Mutations in a minibinder against a bacterial AraC family transcriptional regulator

Target sequence: MSDITSSSLDESFIQKTIKTVEEHIENPQFSVEELSSIIGMSRSNLYNKLMSITGSSPSEFIRIIRLKKSLKLLEKTQMTVAEVAYKVGFNTPKIFTHYFKEEYKMTPTEYRKQKEQSPQS

Starting binder sequence: STIRVRLTDFLEGARVAIEVEVNGETREVHVTLPDIPELTAEDAHDIADDLADDALEKVRPRLPLSPEEMDELLEKLEEVLEQNPDRIRRRRRR

A model of the two together, with the target as the first chain:
């Protein structure tokens, strides 16, 4: 009968980190350094801990949360792709589109079109 | 330990030469930055964290670093990338 306490601490850490990123998601100046400062860890310790728990670097962790938020905006609003990029914290719509495509294997425009052709009714 | 970072520029993208001295031994690791089409100096600010983390991930298997050395490497990578945005990516011949 061992030891799920470390898993509970890991879940608590991840939820705090997600919440912190979400609270700053629109701020393009929000960086790994700022996340580490708020969490109270050095960048290297944050890197090691996130990599150990999630398999993601801190920058990738932030980016994935921003990209997930963008899906909802693409589905539920009439914002342009550029407006969505800004709303989730990218200064550059081109970079947003690049990472969106890398993550979801389609462009934001293609994603929106797919959802319009398959509406939940 | 002493960590020195310099960029080199190649036909297909920017490479980062990372020199680390540990216990009197110097190692140099080259990593290639991601090839994002039409990257500009303004784009560098959006992706500096990504580039630094990517470089660290590629360096670590080849050069073990203490936490303090990792922090120093990350700081220097961001400095170099912020100071040299034109070298991050220049692309595409026509």
């Amino acid at each position: 009968m061992s030891d799920i306490t470390s898993s509970s601490l890991d879940e608590s850490f991840i939820q705090k980190t997600i919440k912190t990123v979400e609270e700053h998601i629109e701020n393009p100046q929000f960086s790994v350094e700022e996340l580490s400062s708020i969490i109270g860890m050095s960048r290297s310790n944050l890197y090691n801990k996130l990599m150990s728990i999630t398999g993601s670097s801190p920058s990738e962790f932030i980016r994935i949360i921003r990209l997930k938020k963008s899906l909802k905006l693409l589905e539920k609003t009439q914002m342009t792709v550029a407006e969505v990029a800004y709303k989730v914290g990218f200064n550059t719509p081109k970079i947003f589109t690049h990472y969106f495509k890398e993550e979801y294997k389609m462009t934001p425009t293609e994603y929106r079109k797919q959802k319009e052709q398959s509406p939940q009714s | 330990s002493t960590i020195r970072v310099r960029l080199t520029d190649f036909l297909e993208g920017a490479r980062v030469a990372i020199e680390v001295e540990v216990n009197g031994e110097t190692r140099e690791v080259h990593v290639t930055l991601p090839d994002i089409p039409e990257l500009t100096a303004e784009d560098a600010h959006d992706i500096a964290d990504d580039l630094a983390d990517d470089a660290l991930e590629k360096v670590r298997p080849r050069l073990p670093l203490s936490p303090e050395e990792m922090d120093e490497l990350l700081e220097k990578l961001e400095e170099v990338l912020e100071q040299n945005p034109d070298r991050i990516r220049r692309r595409r011949r026509r």

All structures, and all gains, losses and ties in binding described here, are computational estimates rather than measurements.

1. L39W+D43N+D53L leaves the binder with much weaker predicted binding than the starting design, which remains the template. In that design, binder Asp43 forms a salt bridge with target Lys94, binder Asp53 hydrogen-bonds to target Ser57 and Ser59, and binder Leu39 only grazes the surface. The candidate cannot be placed reliably on the target. Removing both carboxylates is a plausible cause, but the mutations cannot be judged separately.

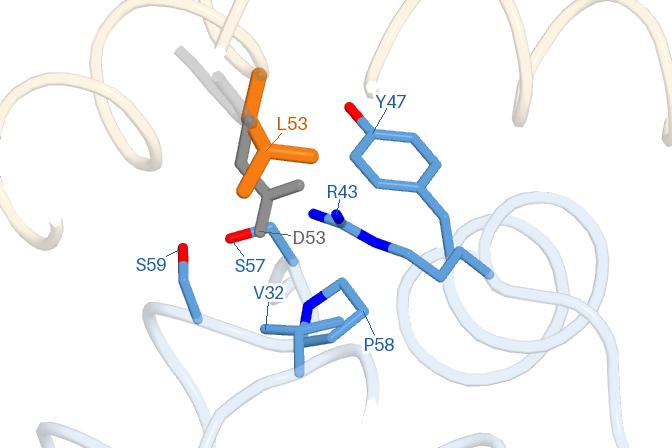
D53L, overlaid on the earlier pose near target Tyr47, Ser57 and Ser59, with the old side chain gray, the new one orange and target residues blue. Only one of the repeated predictions is pictured each time, with dashes for its possible hydrogen bonds; the text follows the consensus of the predictions, so the two can differ.

2. L39Q+D46Y+D50K is expected to weaken binding. On the binder's first helix, Asp46 hydrogen-bonds to target Asn91 and Thr92, while Asp50 pairs with target Arg63. A lysine at 50 could repel that arginine, although with three mutations and no dependable pose this remains conjecture.

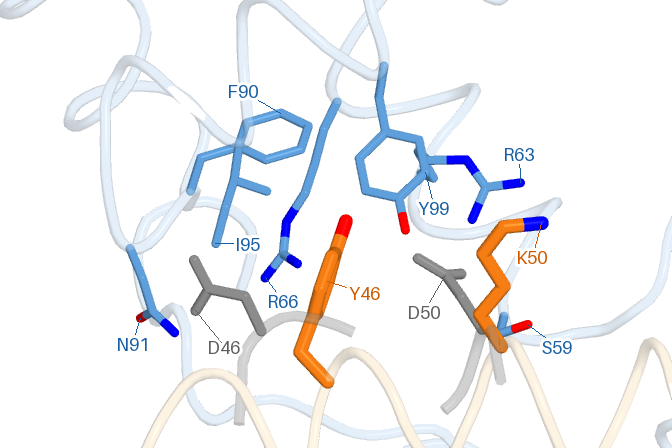
D46Y and D50K with target Ser59, Arg63, Phe90, Asn91 and Tyr99.

3. For I47P, the predicted binding outlook is strongly negative. Binder Ile47 rests against target Ile95 from within the first helix. Proline lacks the amide hydrogen needed for helical hydrogen bonding, so it probably distorts the helix as well as removing a hydrophobic contact. No credible complex emerges.

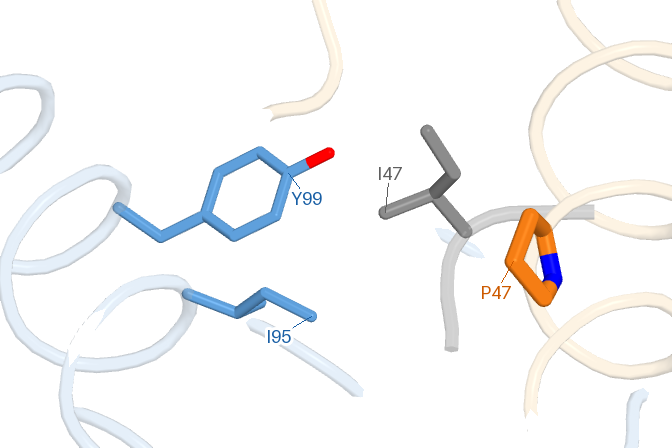
I47P with target Ile95 and Tyr99.

4. The binder bearing D53N is predicted to stick to the target less well than the template. Binder Asp53 lies against target Tyr47 and hydrogen-bonds to Ser57 and to both the side chain and backbone of Ser59. Asparagine is similar in size, yet the pose becomes uncertain, suggesting that this cluster of donors needs a charged acceptor.

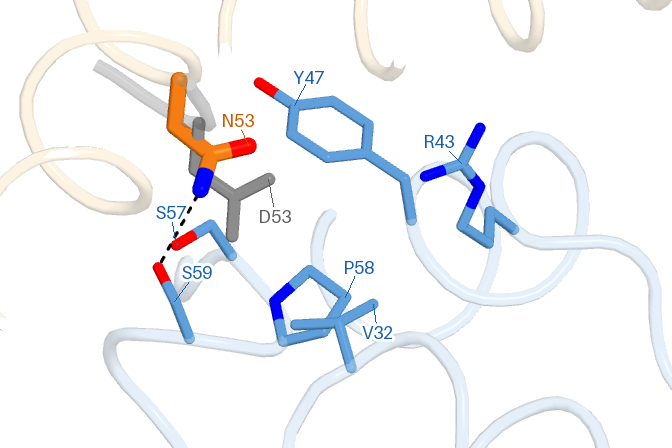
D53N with target Arg43, Tyr47, Ser57 and Ser59.

5. I36N+D53N+L74W yields a binder modelled to grip the target far less firmly, with no reliable pose. Besides repeating D53N, it puts a polar residue where binder Ile36 meets target Ile95 and His98, and a bulky ring where binder Leu74 meets target Arg43. The loss exceeds that of D53N alone, implicating one or both additions.

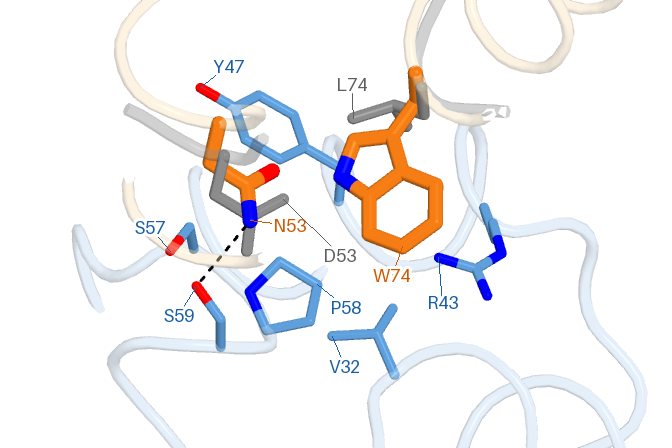
D53N and L74W with target Val32, Arg43, Tyr47, Ser57 and Ser59.

6. D50S leaves the binder stronger in prediction, and this candidate becomes the template. Binder Asp50 has a salt bridge to target Arg63 and hydrogen bonds to Ser59 and Tyr99; serine makes just a hydrogen bond to Arg63. Binder Glu42 also settles against target Thr92. The contacts do not readily explain the gain, though a small neutral side chain may cost less to bury than a carboxylate.

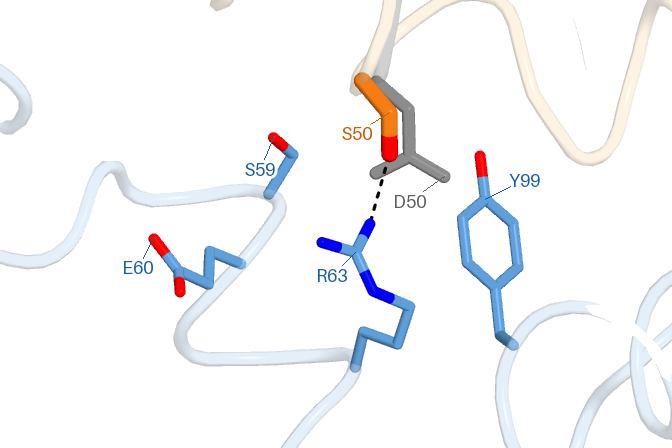
D50S with target Ser59, Glu60, Arg63 and Tyr99.

7. E42L is expected to weaken binding severely. Binder Glu42, in the first helix, lies against target Asn91 and Thr92, and with leucine the complex is no longer well defined. A hydrophobic group may suit this polar loop poorly, but such modest contacts hardly account for the size of the loss.

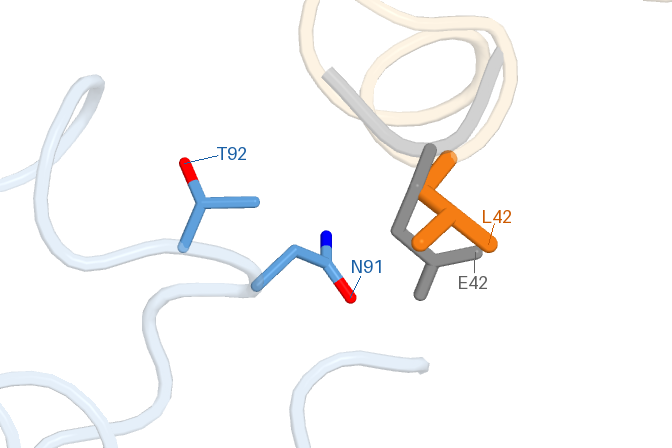
E42L with target Asn91 and Thr92.

8. The computed outlook for E38K+M70H+E78F is strongly negative. In the template, the backbone of binder Glu38 hydrogen-bonds to target Lys94, binder Met70 touches target Ser44, and binder Glu78 forms a salt bridge with target Arg43. The candidate removes that bridge and introduces a positive charge near Lys94. Either could contribute, but without a trustworthy pose no single cause can be assigned.

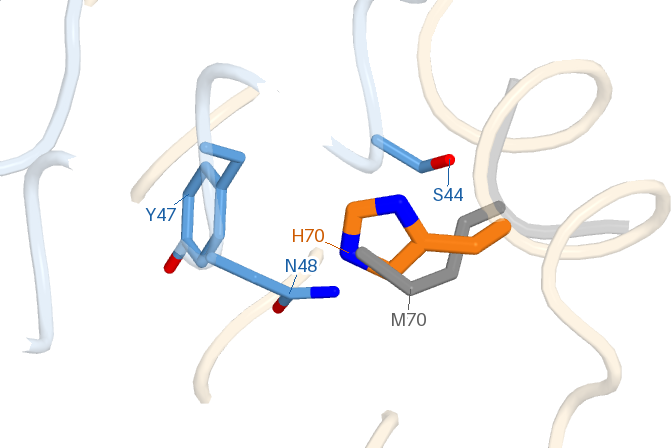
M70H with target Ser44, Tyr47 and Asn48.

9. The binder bearing D46F is predicted to stick far better than the template, and replaces it. Binder Asp46 hydrogen-bonds to target Asn91 and Thr92, whereas phenylalanine lies against Pro28, Phe90, Asn91 and Ile95. Binder Asp43 switches its hydrogen bond from target Thr92 to Asn91, while binder Glu38 and Glu42 lose their contacts with target Lys94 and Thr92, respectively. Covering a largely hydrophobic patch apparently outweighs these losses. The tyrosine in candidate 2 came with other mutations, so it does not test an aromatic ring here on its own.

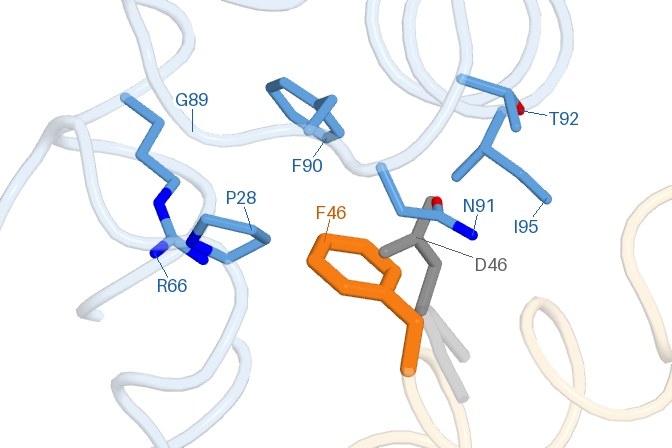
D46F with target Pro28, Phe90, Asn91, Thr92 and Ile95.

10. M70Q yields a binder with a looser predicted grip. On the binder's second helix, glutamine keeps methionine's contact with target Ser44 and adds hydrogen bonds to Ser44 and Asn48. However, the backbone of binder Pro67 and binder Asp71 each lose a hydrogen bond to Ser44. The new polar group seems to compete with the existing network.

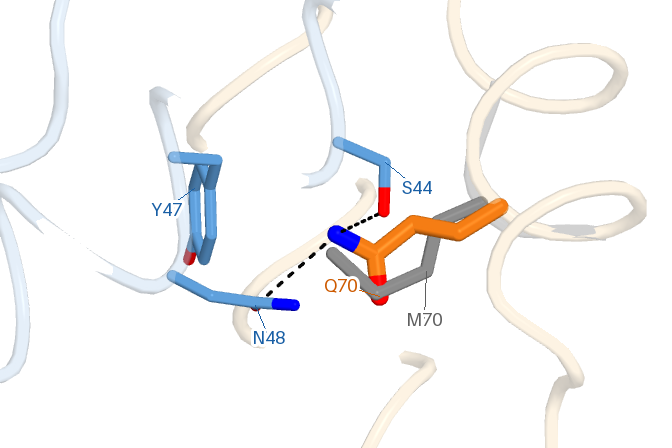
M70Q with target Ser44, Tyr47 and Asn48.

11. E38D leaves the binder about equally good in prediction, and the template is retained. In this background, neither glutamate nor aspartate at this loop position makes a lasting contact with the target. Shortening the side chain while keeping its charge therefore appears to matter little.

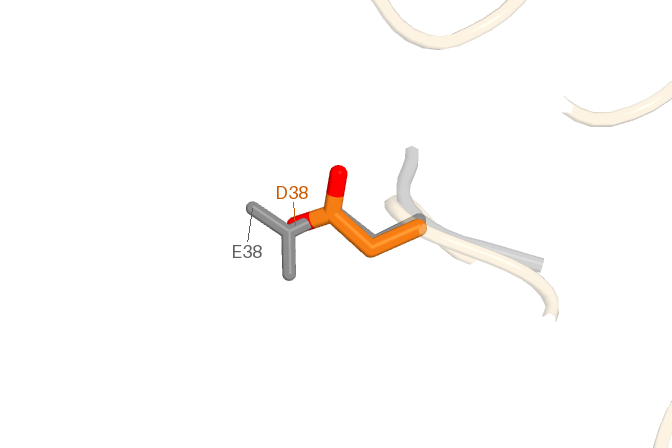
E38D, with no target residue close enough to be drawn.

12. F46L is expected to weaken binding sharply. Leucine keeps the contact with target Ile95 and makes a backbone hydrogen bond to Asn91, but no longer reaches Pro28 or Phe90. Binder Asp43 loses its contacts with target Asn91 and Ile95, and binder Asp49 its hydrogen bond to the backbone of target Val32. A new hydrogen bond from binder Glu57 to target Tyr47 does not compensate. Hydrophobicity alone seems insufficient without the ring's reach and flat face.

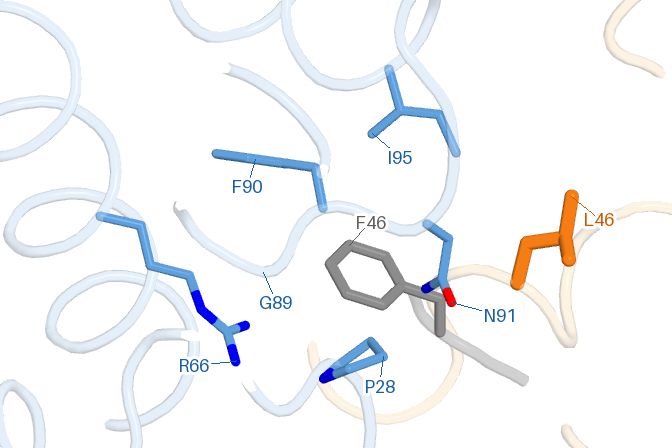
F46L with target Pro28, Phe90, Asn91 and Ile95.

13. For E57L, the modelled outlook is strongly negative, and the candidate has no dependable pose. Binder Glu57, in the first helix, only brushes target Tyr47, so lost contacts do not explain the result. This position at the rim of the interface may need a polar side chain.

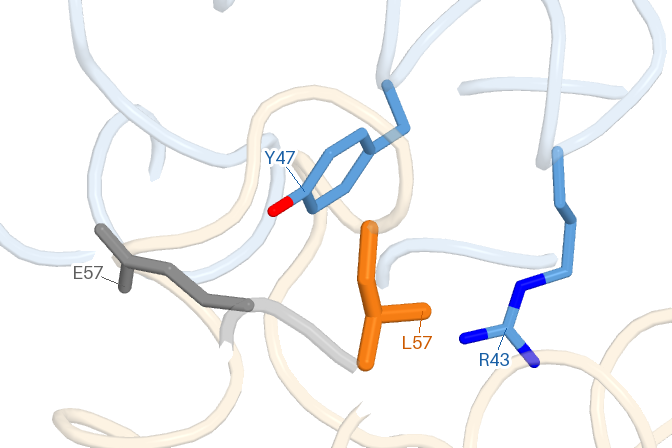
E57L, overlaid on the earlier pose, with target Arg43 and Tyr47.

14. The binder bearing I36V+R60K+L74F is predicted to stick better than the template, and becomes the new one. Binder Val36 stays against target Lys94 and His98 but gives up Ile95, and binder Lys60 only skims target Tyr47, on which arginine rests. Binder Phe74 keeps leucine's contact with target Arg43 and extends to Tyr47. Target Lys94 also gains hydrogen bonds to the backbones of binder Pro37 and Glu38, and a salt bridge with binder Asp43. Added aromatic packing and a better seated loop could both help, but no mutation can be credited individually.

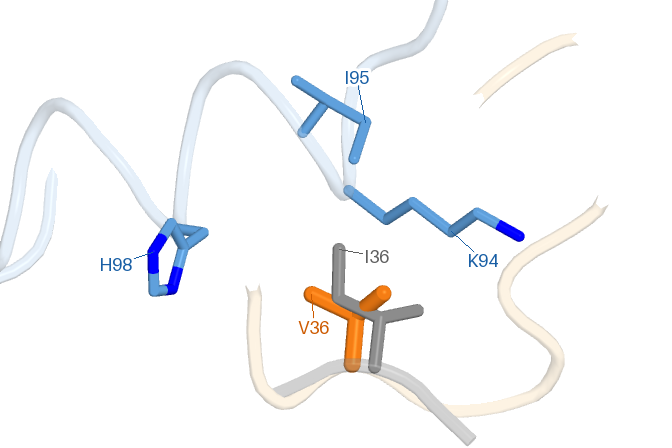
I36V with target Lys94, Ile95 and His98.

15. L11G yields a binder expected to grip less firmly. Position 11, in the binder's first strand, has no persistent target contact with either residue. Elsewhere, binder Asp49, Lys60 and Asp71 actually gain contacts with target Arg43, Asn48 and Ser44, respectively. The interface thus does not explain the loss; a flexible glycine may instead loosen the binder's fold.

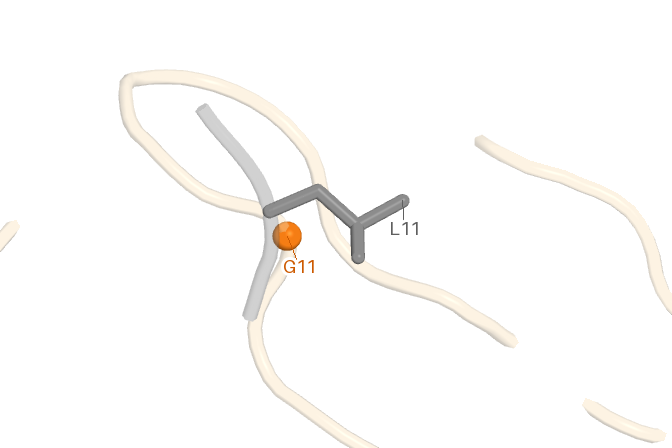
L11G, with no target residue within drawing range.

16. E57Q leaves the binder's predicted strength about the same, and is not carried forward. Like glutamate, glutamine only grazes target Tyr47 and Met51, and binder Ile47 loses a contact with target Tyr99 at little apparent cost. Read alongside E57L, this suggests that polarity or shape matters more here than charge.

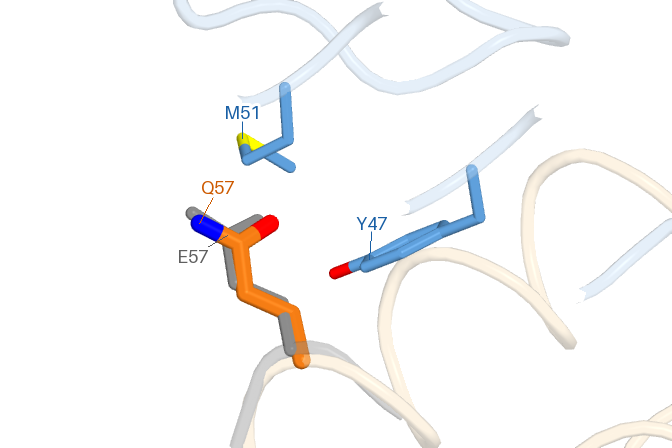
E57Q with target Tyr47 and Met51.

17. P67E is expected to leave binding essentially as is, so the template stands. Position 67, in the binder's second helix, hydrogen-bonds to target Ser44 through its backbone, which glutamate can do as well as proline. The contact between binder Ile47 and target Tyr99 again lapses without evident effect.

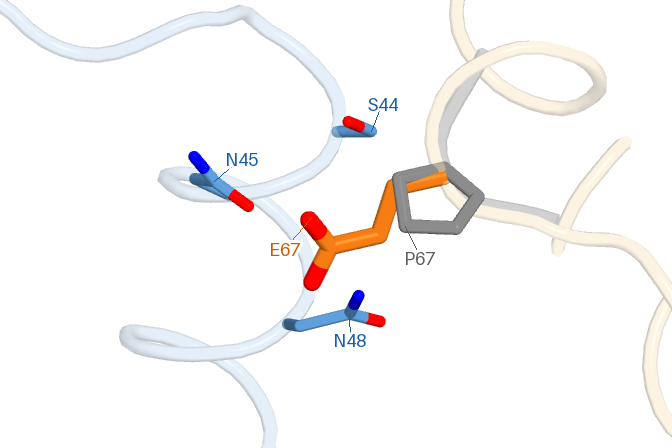
P67E with target Ser44, Asn45 and Asn48.

The best design overall is candidate 14, which carries I36V+D46F+R60K+L74F together with D50S. It has a confidently modelled interface and is predicted to bind far better than the starting design.

Final binder sequence: STIRVRLTDFLEGARVAIEVEVNGETREVHVTLPDVPELTAEDAHFIADSLADDALEKVKPRLPLSPEEMDELFEKLEEVLEQNPDRIRRRRRR

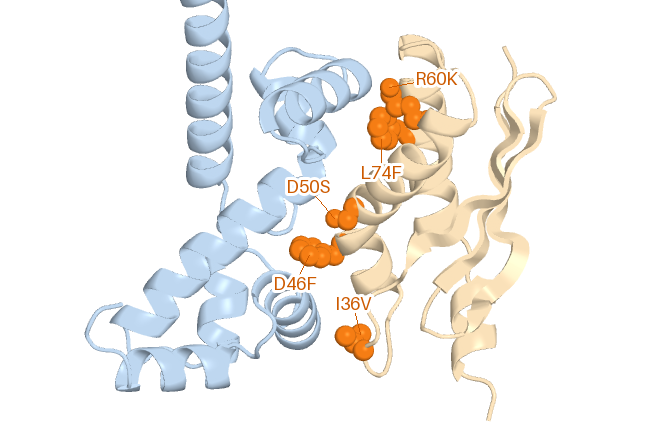
The final complex, with the target pale blue, the binder pale orange and side chains that differ from the start shown as orange spheres.

For this target, the predictions favor phenylalanine at binder position 46, covering target Pro28, Phe90 and Ile95. They also favor aspartate at 53, accepting hydrogen bonds from target Ser57 and Ser59 and pairing with Arg43, and a small neutral serine at 50 beside target Arg63. Binder positions 42 and 57 fare better with polar side chains than with leucine, and methionine at 70 suits the hydrogen-bond network around target Ser44 better than glutamine does.

Other features of the final interface are less directly tested. Binder Asp43 and Glu78 supply negative charge to target Lys94 and Arg43, respectively, binder Val36 rests on target Lys94 and His98, and binder Phe74 lies against target Arg43 and Tyr47. Positions 38 and 67, which bond through the backbone, each tolerate the one substitution tried alone. The predictions argue against shrinking the ring at 46, neutralizing Asp53, and placing proline at helical position 47 or glycine at strand position 11.